A helical minibinder against a staphylococcal XRE family regulator

The starting design was an 86-residue minibinder that laid its second and third helices against an XRE family transcriptional regulator from Staphylococcus. All structures and binding outcomes described here were predicted from modelled complexes, not measured.

Target sequence: MKARPLNYRDRRFMGYRIANFRTNAEETQVQFSSRYKVKSLAVIRWECGENIPKMNVLKQMAIDFNTTVEWILYGEGEKDERSPMDQTKSWNVR

Starting binder: MTPEELFEQAGKELEKAKSEEELINIKDKYQLKIQKLAKGKKRKSLIKMLIVEASVIYGPKIGSMSKDELISQIMDFLKEVLKILQ

In silico complex, binder last:
Amino acid sequence: MKARPLNYRDRRFMGYRIANFRTNAEETQVQFSSRYKVKSLAVIRWECGENIPKMNVLKQMAIDFNTTVEWILYGEGEKDERSPMDQTKSWNVR
Amino acid sequence: MTPEELFEQAGKELEKAKSEEELINIKDKYQLKIQKLAKGKKRKSLIKMLIVEASVIYGPKIGSMSKDELISQIMDFLKEVLKILQ
Repeated sequence: MKARPLNYRDRRFMGYRIANFRTNAEETQVQFSSRYKVKSLAVIRWECGENIPKMNVLKQMAIDFNTTVEWILYGEGEKDERSPMDQTKSWNVR
Repeated sequence: MTPEELFEQAGKELEKAKSEEELINIKDKYQLKIQKLAKGKKRKSLIKMLIVEASVIYGPKIGSMSKDELISQIMDFLKEVLKILQ
């Protein structure tokens, strides 16, 4: 699944994806942190890319938002302009 | 409560905060309150974009700014969110 180091660019993109989960759920950082039993400062640092969530948090977050740990960390498997398979085997026929 | 009253209340709470975490929690509370006043999909979406952008901006600043500097930045951010309600 992983093994690739996360440089700061990757952590920034990870943080952006996490912030989108939270804002799409219309949650404060305090509310979001309660999902994972962490302080809101931890969420702040994830969203700016300063810290990476621990693996147990990533696994739960993937479940909560119907995605994968790999997508949260690396954004892999989601971009249409990069892969036809990102269109979910249903192909973008248009 | 009017957007202007929310802004003034936020300023008062920020001045009383005793930690950077408390300041960020106050920002977070008030940005959500303002977001809930937005009507229409366009305004809600614009406010959501600002909230996401703020997550990127304020994270690196925690621990590197004085209390007064962080308060000023938070008030400026809340002003930008309030402009979207107009």

From the binder's second helix, E21 and N25 hydrogen-bonded to target S40, I24 rested on target I44, and D28 and L32 met the target loop around T28. From the third helix, K48, I51 and V52 covered the target helix bearing Y16, A19 and T23, while S55 and P60 reached target E47 and C48. Every mutation was made in the binder, on the best design so far.

K29E reversed the charge of a second-helix lysine that had no lasting contact with the target. It was predicted to be unfavorable for binding. The variant could not be placed on the target with confidence, and the contacts offered no explanation.

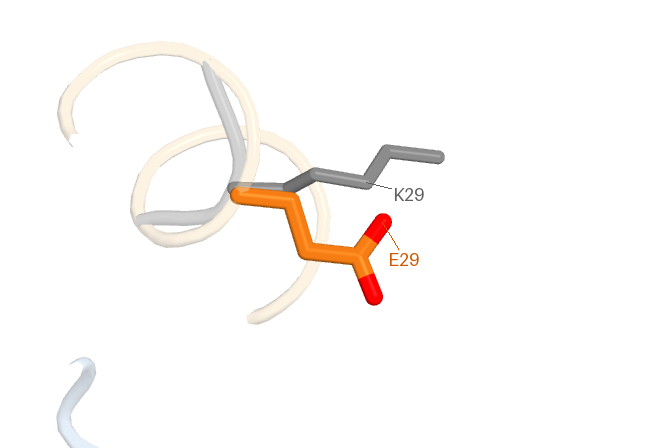
K29E laid onto the earlier pose, with no target residue near enough to draw; close-ups show old side chains in gray, new ones in orange and target residues in blue. Here and below, any dashes link polar atoms that lie close in one sampled model; the text counts only contacts that most of the models share.

D28Q+L32N changed two second-helix residues that lay against target T28, with D28 also touching target Q29 and hydrogen-bonding to its backbone. The variant was expected to lose affinity. Its binding mode was uncertain. Losing either the carboxylate or the leucine's nonpolar surface could have loosened the hold on this loop.

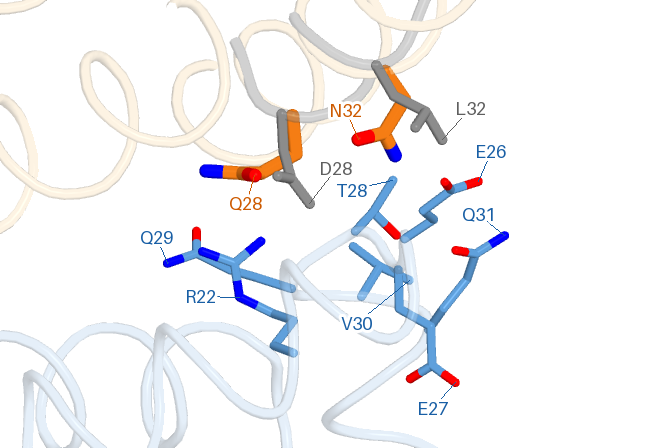
D28Q+L32N laid onto the earlier pose, with target R22 and the stretch from E26 to Q31.

S55K replaced a third-helix serine that hydrogen-bonded to target R22 and E47. Its computed effect on the interaction was unfavorable, and no reliable complex emerged. Lysine might have paired with E47, but it was probably too long for the site and brought a positive charge close to R22.

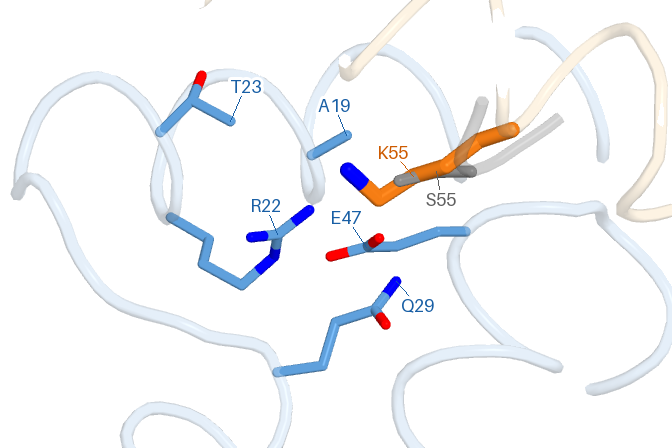
S55K with target A19, R22, T23, Q29 and E47.

Q31N+I51L shortened a second-helix glutamine with no regular target partner and reshaped a third-helix isoleucine resting on target T23. The predicted call was worse. The variant had no well-defined position on the target. Leucine may have fitted T23 less well, but the two mutations could not be told apart.

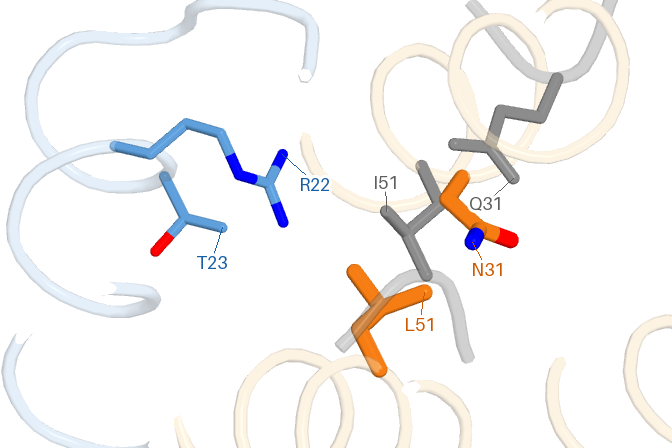
Q31N+I51L with target R22 and T23.

N25L+S64T replaced the asparagine that touched target V30 and hydrogen-bonded to S40, along with a loop serine that did not engage the target. Modelled binding was enhanced. L25 lay against target V30, S40 and I44, while T64 stayed out of contact. Binder V52 gained target N20, although binder E21 lost its hydrogen bond to S40 and binder I62 left I44. A leucine between a valine and an isoleucine plausibly buried enough nonpolar surface to outweigh the lost hydrogen bonds, though its effect was never isolated. Both mutations were carried forward.

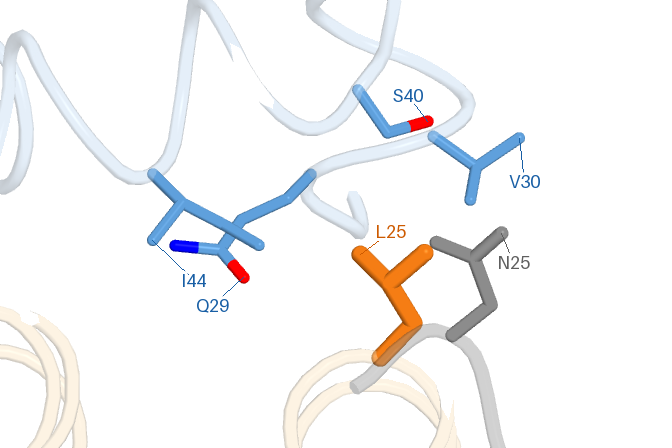
N25L with target Q29, V30, S40 and I44.

I24V trimmed a methyl group from the second-helix residue resting on target I44. In a word, the prediction was better. V24 still met I44, while binder V56 gained target R12 and binder L32 left T28. The smaller side chain may have let the helices settle more comfortably while preserving the nonpolar contact. I24V was kept.

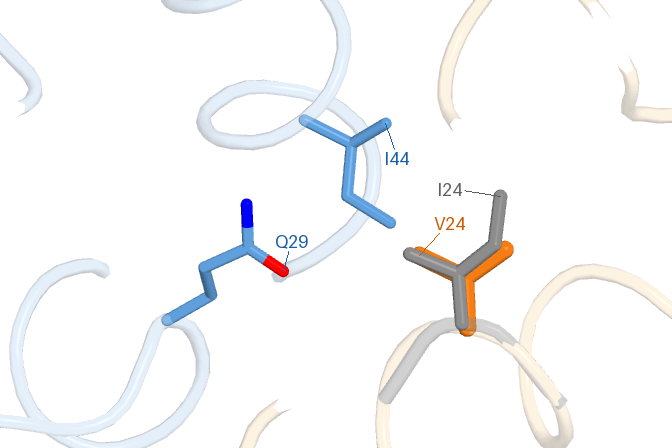
I24V with target Q29 and I44.

D28S shortened an aspartate that, in the best design so far, formed a salt bridge with target R22 as well as holding T28 and the Q29 backbone. It was predicted to be strongly unfavorable for binding. No dependable pose was found. Serine has neither the charge nor the reach of aspartate, so it probably could not tie the arginine and the loop together.

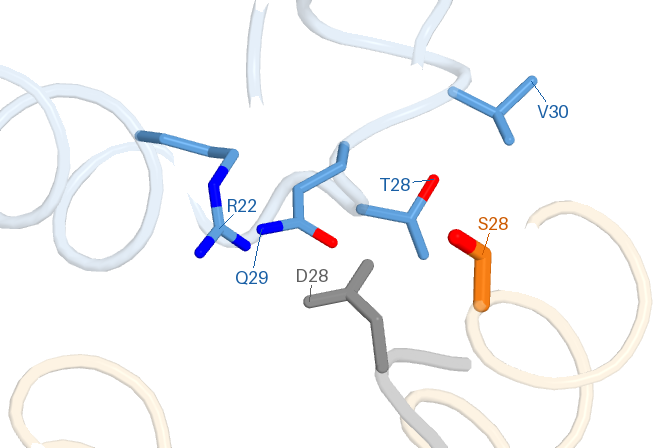
D28S with target R22, T28, Q29 and V30.

K29E was tried again, now that the lysine just grazed target T28. The variant was expected to lose affinity. E29 also only brushed T28, but the contacts around it shifted. Binder K27 and D28 gained hydrogen bonds to target Q29 and the V30 backbone, respectively, and binder L32 regained T28. Meanwhile binder L25 left target S40 and I44, and binder E21 left L41. The helix seemed to have moved toward the loop at the expense of its nonpolar packing.

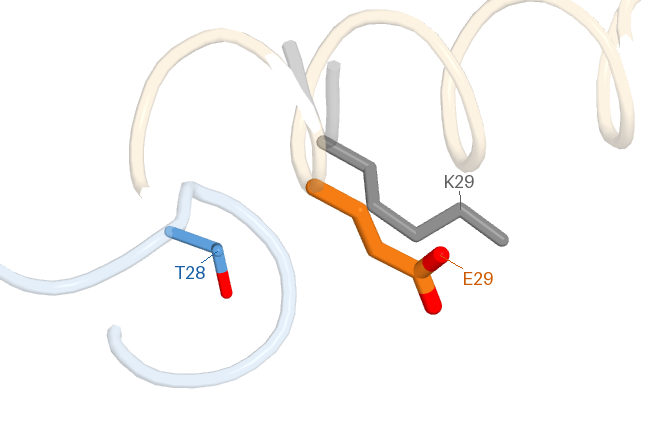
K29E beside target T28.

L14M+D28S combined a change in the first helix, at a leucine that did not contact the target, with removal of the aspartate paired with target R22. The computed effect was highly unfavorable. The complex was again poorly defined, and the loss of D28 was enough to account for that.

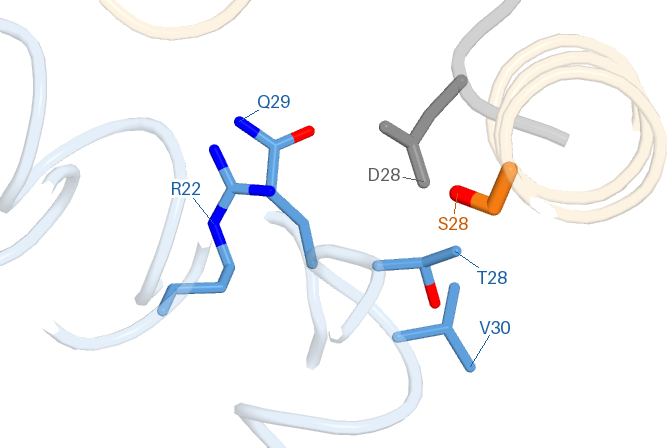
D28S, from L14M+D28S, with target R22, T28, Q29 and V30.

D28S+M49K removed the same link to target R22 and Q29 and put a charge in place of a third-helix methionine outside the interface. The predicted call was far worse. No convincing placement was obtained, and the lysine showed no sign of compensating for the missing aspartate.

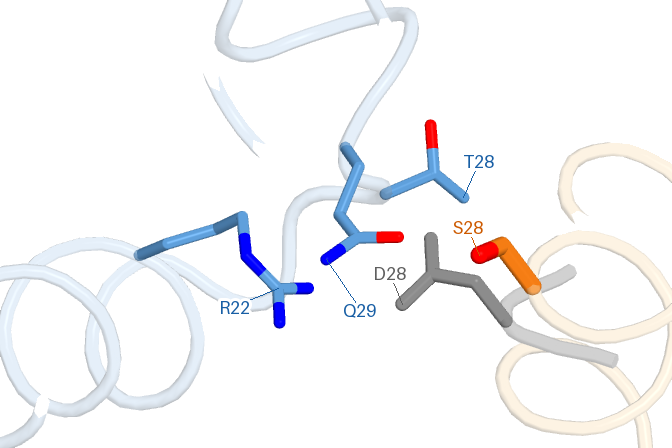
D28S, from D28S+M49K, laid onto the earlier pose with target R22, T28 and Q29.

I57D introduced an acid at a third-helix position with no persistent target contact. Modelled binding was diminished, even though D57 formed a salt bridge with target R12. An ion pair at the rim of an interface often gains little against the competition of water, and aspartate is a poor helix former that may also have disturbed the binder's own packing.

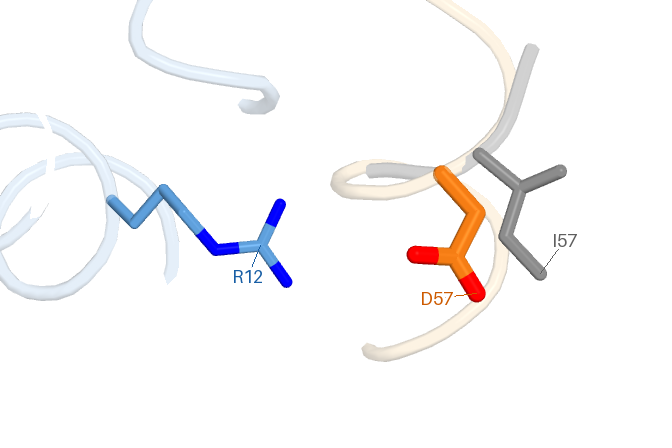
I57D with target R12.

V52I added a methyl group to the third-helix valine nestled among target Y16, A19, N20 and T23. Put briefly, the prediction was much worse. The variant found no trustworthy pose. Since the chemistry hardly changed, the likely cause was steric: valine seemed already to fill the available space.

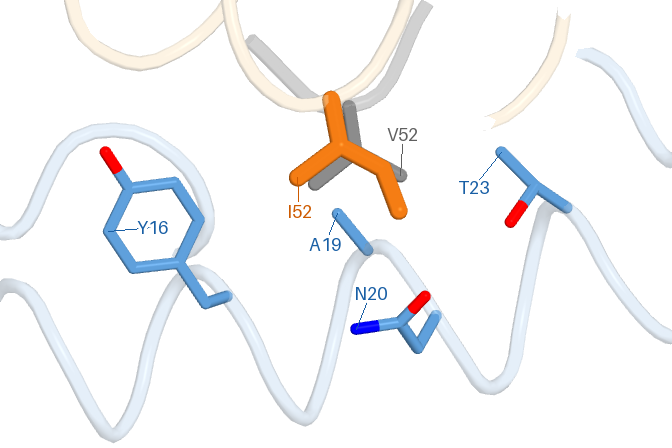
V52I laid onto the earlier pose, with target Y16, A19, N20 and T23.

L6I+D28S altered a first-helix leucine with no target partner, together with the aspartate that bridged target R22 and the Q29 backbone. The pair was predicted to be very unfavorable for binding. The pose was unreliable, as with D28S alone, so little could be learned about position 6.

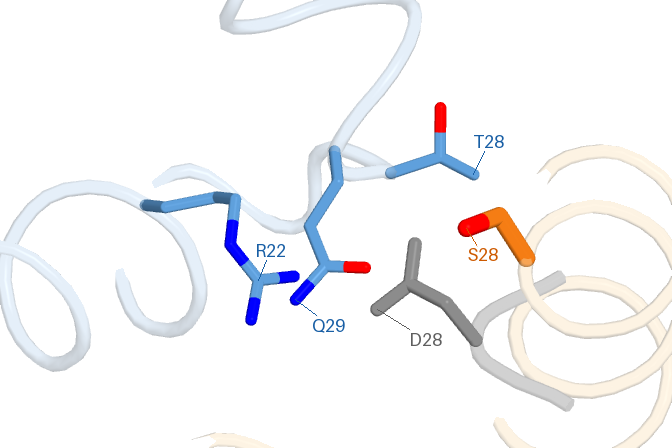
D28S, from L6I+D28S, with target R22, T28 and Q29.

L25G+L32N replaced two second-helix leucines, the first touching target V30, S40 and I44 and the second by then lying against target E26 and E27. The variant was expected to lose a great deal of affinity. Its placement was left unresolved. Both mutations removed nonpolar surface, and glycine also tends to destabilize a helix, so either could have contributed.

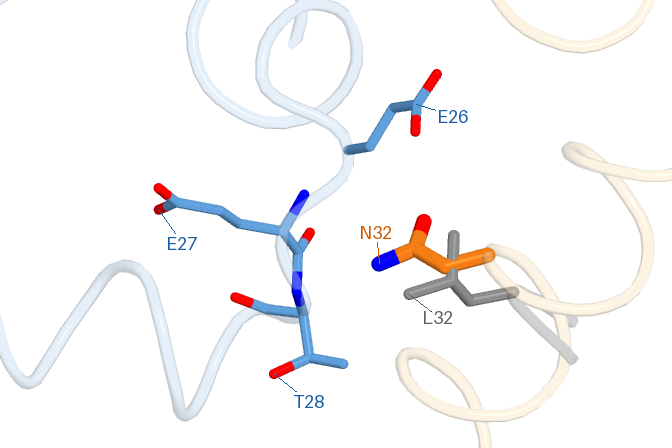
L32N, from L25G+L32N, with target E26, E27 and T28.

D28T put a branched hydroxyl side chain in place of the aspartate that held target R22, T28 and Q29. Its computed effect was strongly unfavorable, and no credible complex resulted. Threonine is close to aspartate in size but uncharged, which strengthened the inference that the carboxylate was what mattered.

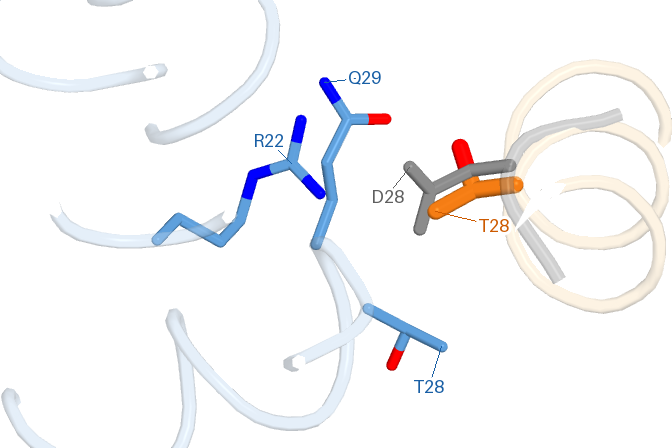
D28T laid onto the earlier pose, with target R22, T28 and Q29.

Q31S shortened the second-helix glutamine that still had no stable contact with the target. The predicted call was far better. S31 made no lasting contact either, but binder L32 moved from target E26 and E27 back to T28, and binder D28 left T28 while keeping R22 and Q29. The smaller residue may have given its neighbors room to adjust, although the contacts did not explain so large a gain. Q31S joined the best design so far.

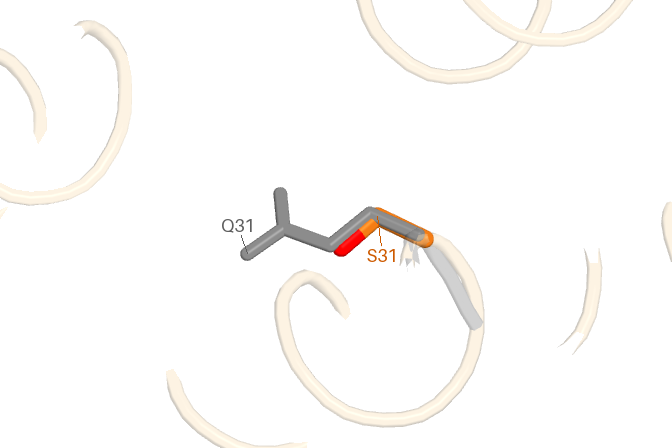
Q31S, with no target residue near enough to draw.

L25E+D28S added an acid where leucine covered target V30, S40 and I44, and removed the one that held target R22 and Q29. Modelled binding was greatly diminished. E25 kept V30 but turned toward the loop, hydrogen-bonding to target T28 and the backbone of Q29 and V30. S28 touched T28 and hydrogen-bonded to Q29, while binder S55 bonded to R22 and binder L32 reached E26 and E27. The new polar contacts apparently could not replace the salt bridge and the leucine's packing.

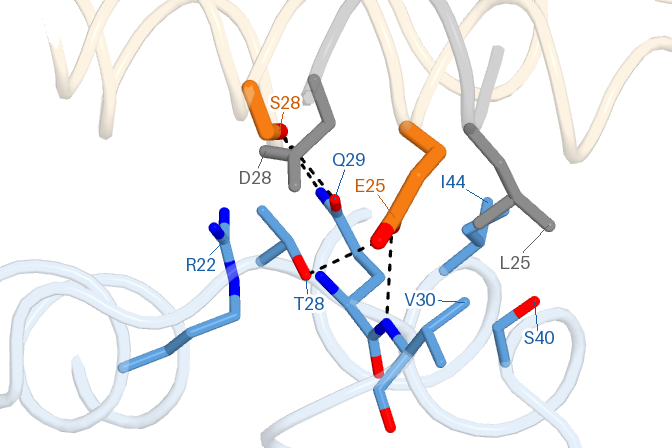
L25E+D28S with target R22, T28, Q29, V30, S40 and I44.

V24Y placed a large aromatic ring where valine rested on target I44. In short, the prediction was far worse. Y24 only skimmed target Q29 and I44, although binder D28 regained T28 and binder S55 hydrogen-bonded to E47. The ring was probably too bulky to seat against I44, in keeping with the earlier preference for valine over isoleucine.

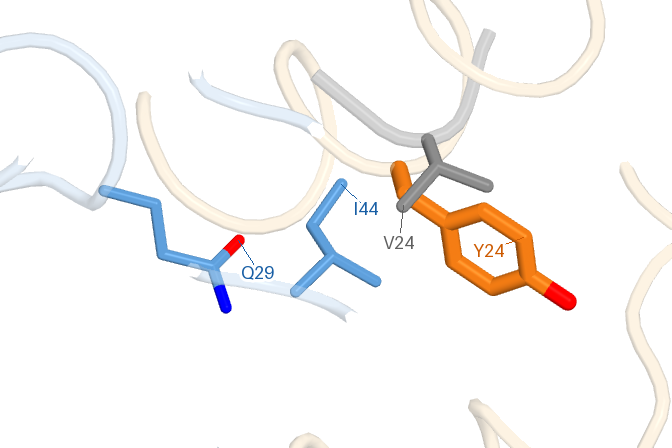
V24Y with target Q29 and I44.

The best design overall carried I24V+N25L+Q31S+S64T. It was predicted to bind far better than the starting design, and its interface was modelled with confidence.

Final binder: MTPEELFEQAGKELEKAKSEEELVLIKDKYSLKIQKLAKGKKRKSLIKMLIVEASVIYGPKIGTMSKDELISQIMDFLKEVLKILQ

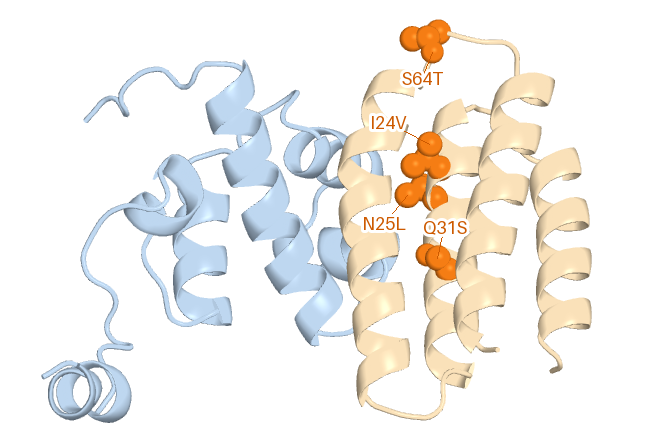
The final complex, with the target in pale blue, the binder in pale orange and the side chains that differ from the start as orange spheres.

Against this target, the predictions favored an aspartate at binder position 28, pairing with target R22 and hydrogen-bonding to the Q29 backbone; every variant that replaced it fared worse. Beside it they favored closely fitted aliphatic residues, with valine at 24 on target I44 and leucine at 25 across target V30, S40 and I44. On the third helix, they favored valine at 52 against target Y16, A19 and T23, and serine over lysine at 55 beside target E47. Serine was also preferred to glutamine at 31, despite making no direct contact. Binder L32 on target T28, I51 on T23, K48 on N20 and T23, E21 on L41 and P60 on C48 completed the interface, though none was tested alone.

The predictions disfavored extra bulk at binder positions 24 and 52 and acids at 29 and 57, and variants with glycine or glutamate at 25 or asparagine at 32 also fared poorly, always in combination with another mutation. New hydrogen bonds and salt bridges did not by themselves improve predicted binding, which appeared to depend on keeping the aspartate anchor and the snug nonpolar fit together.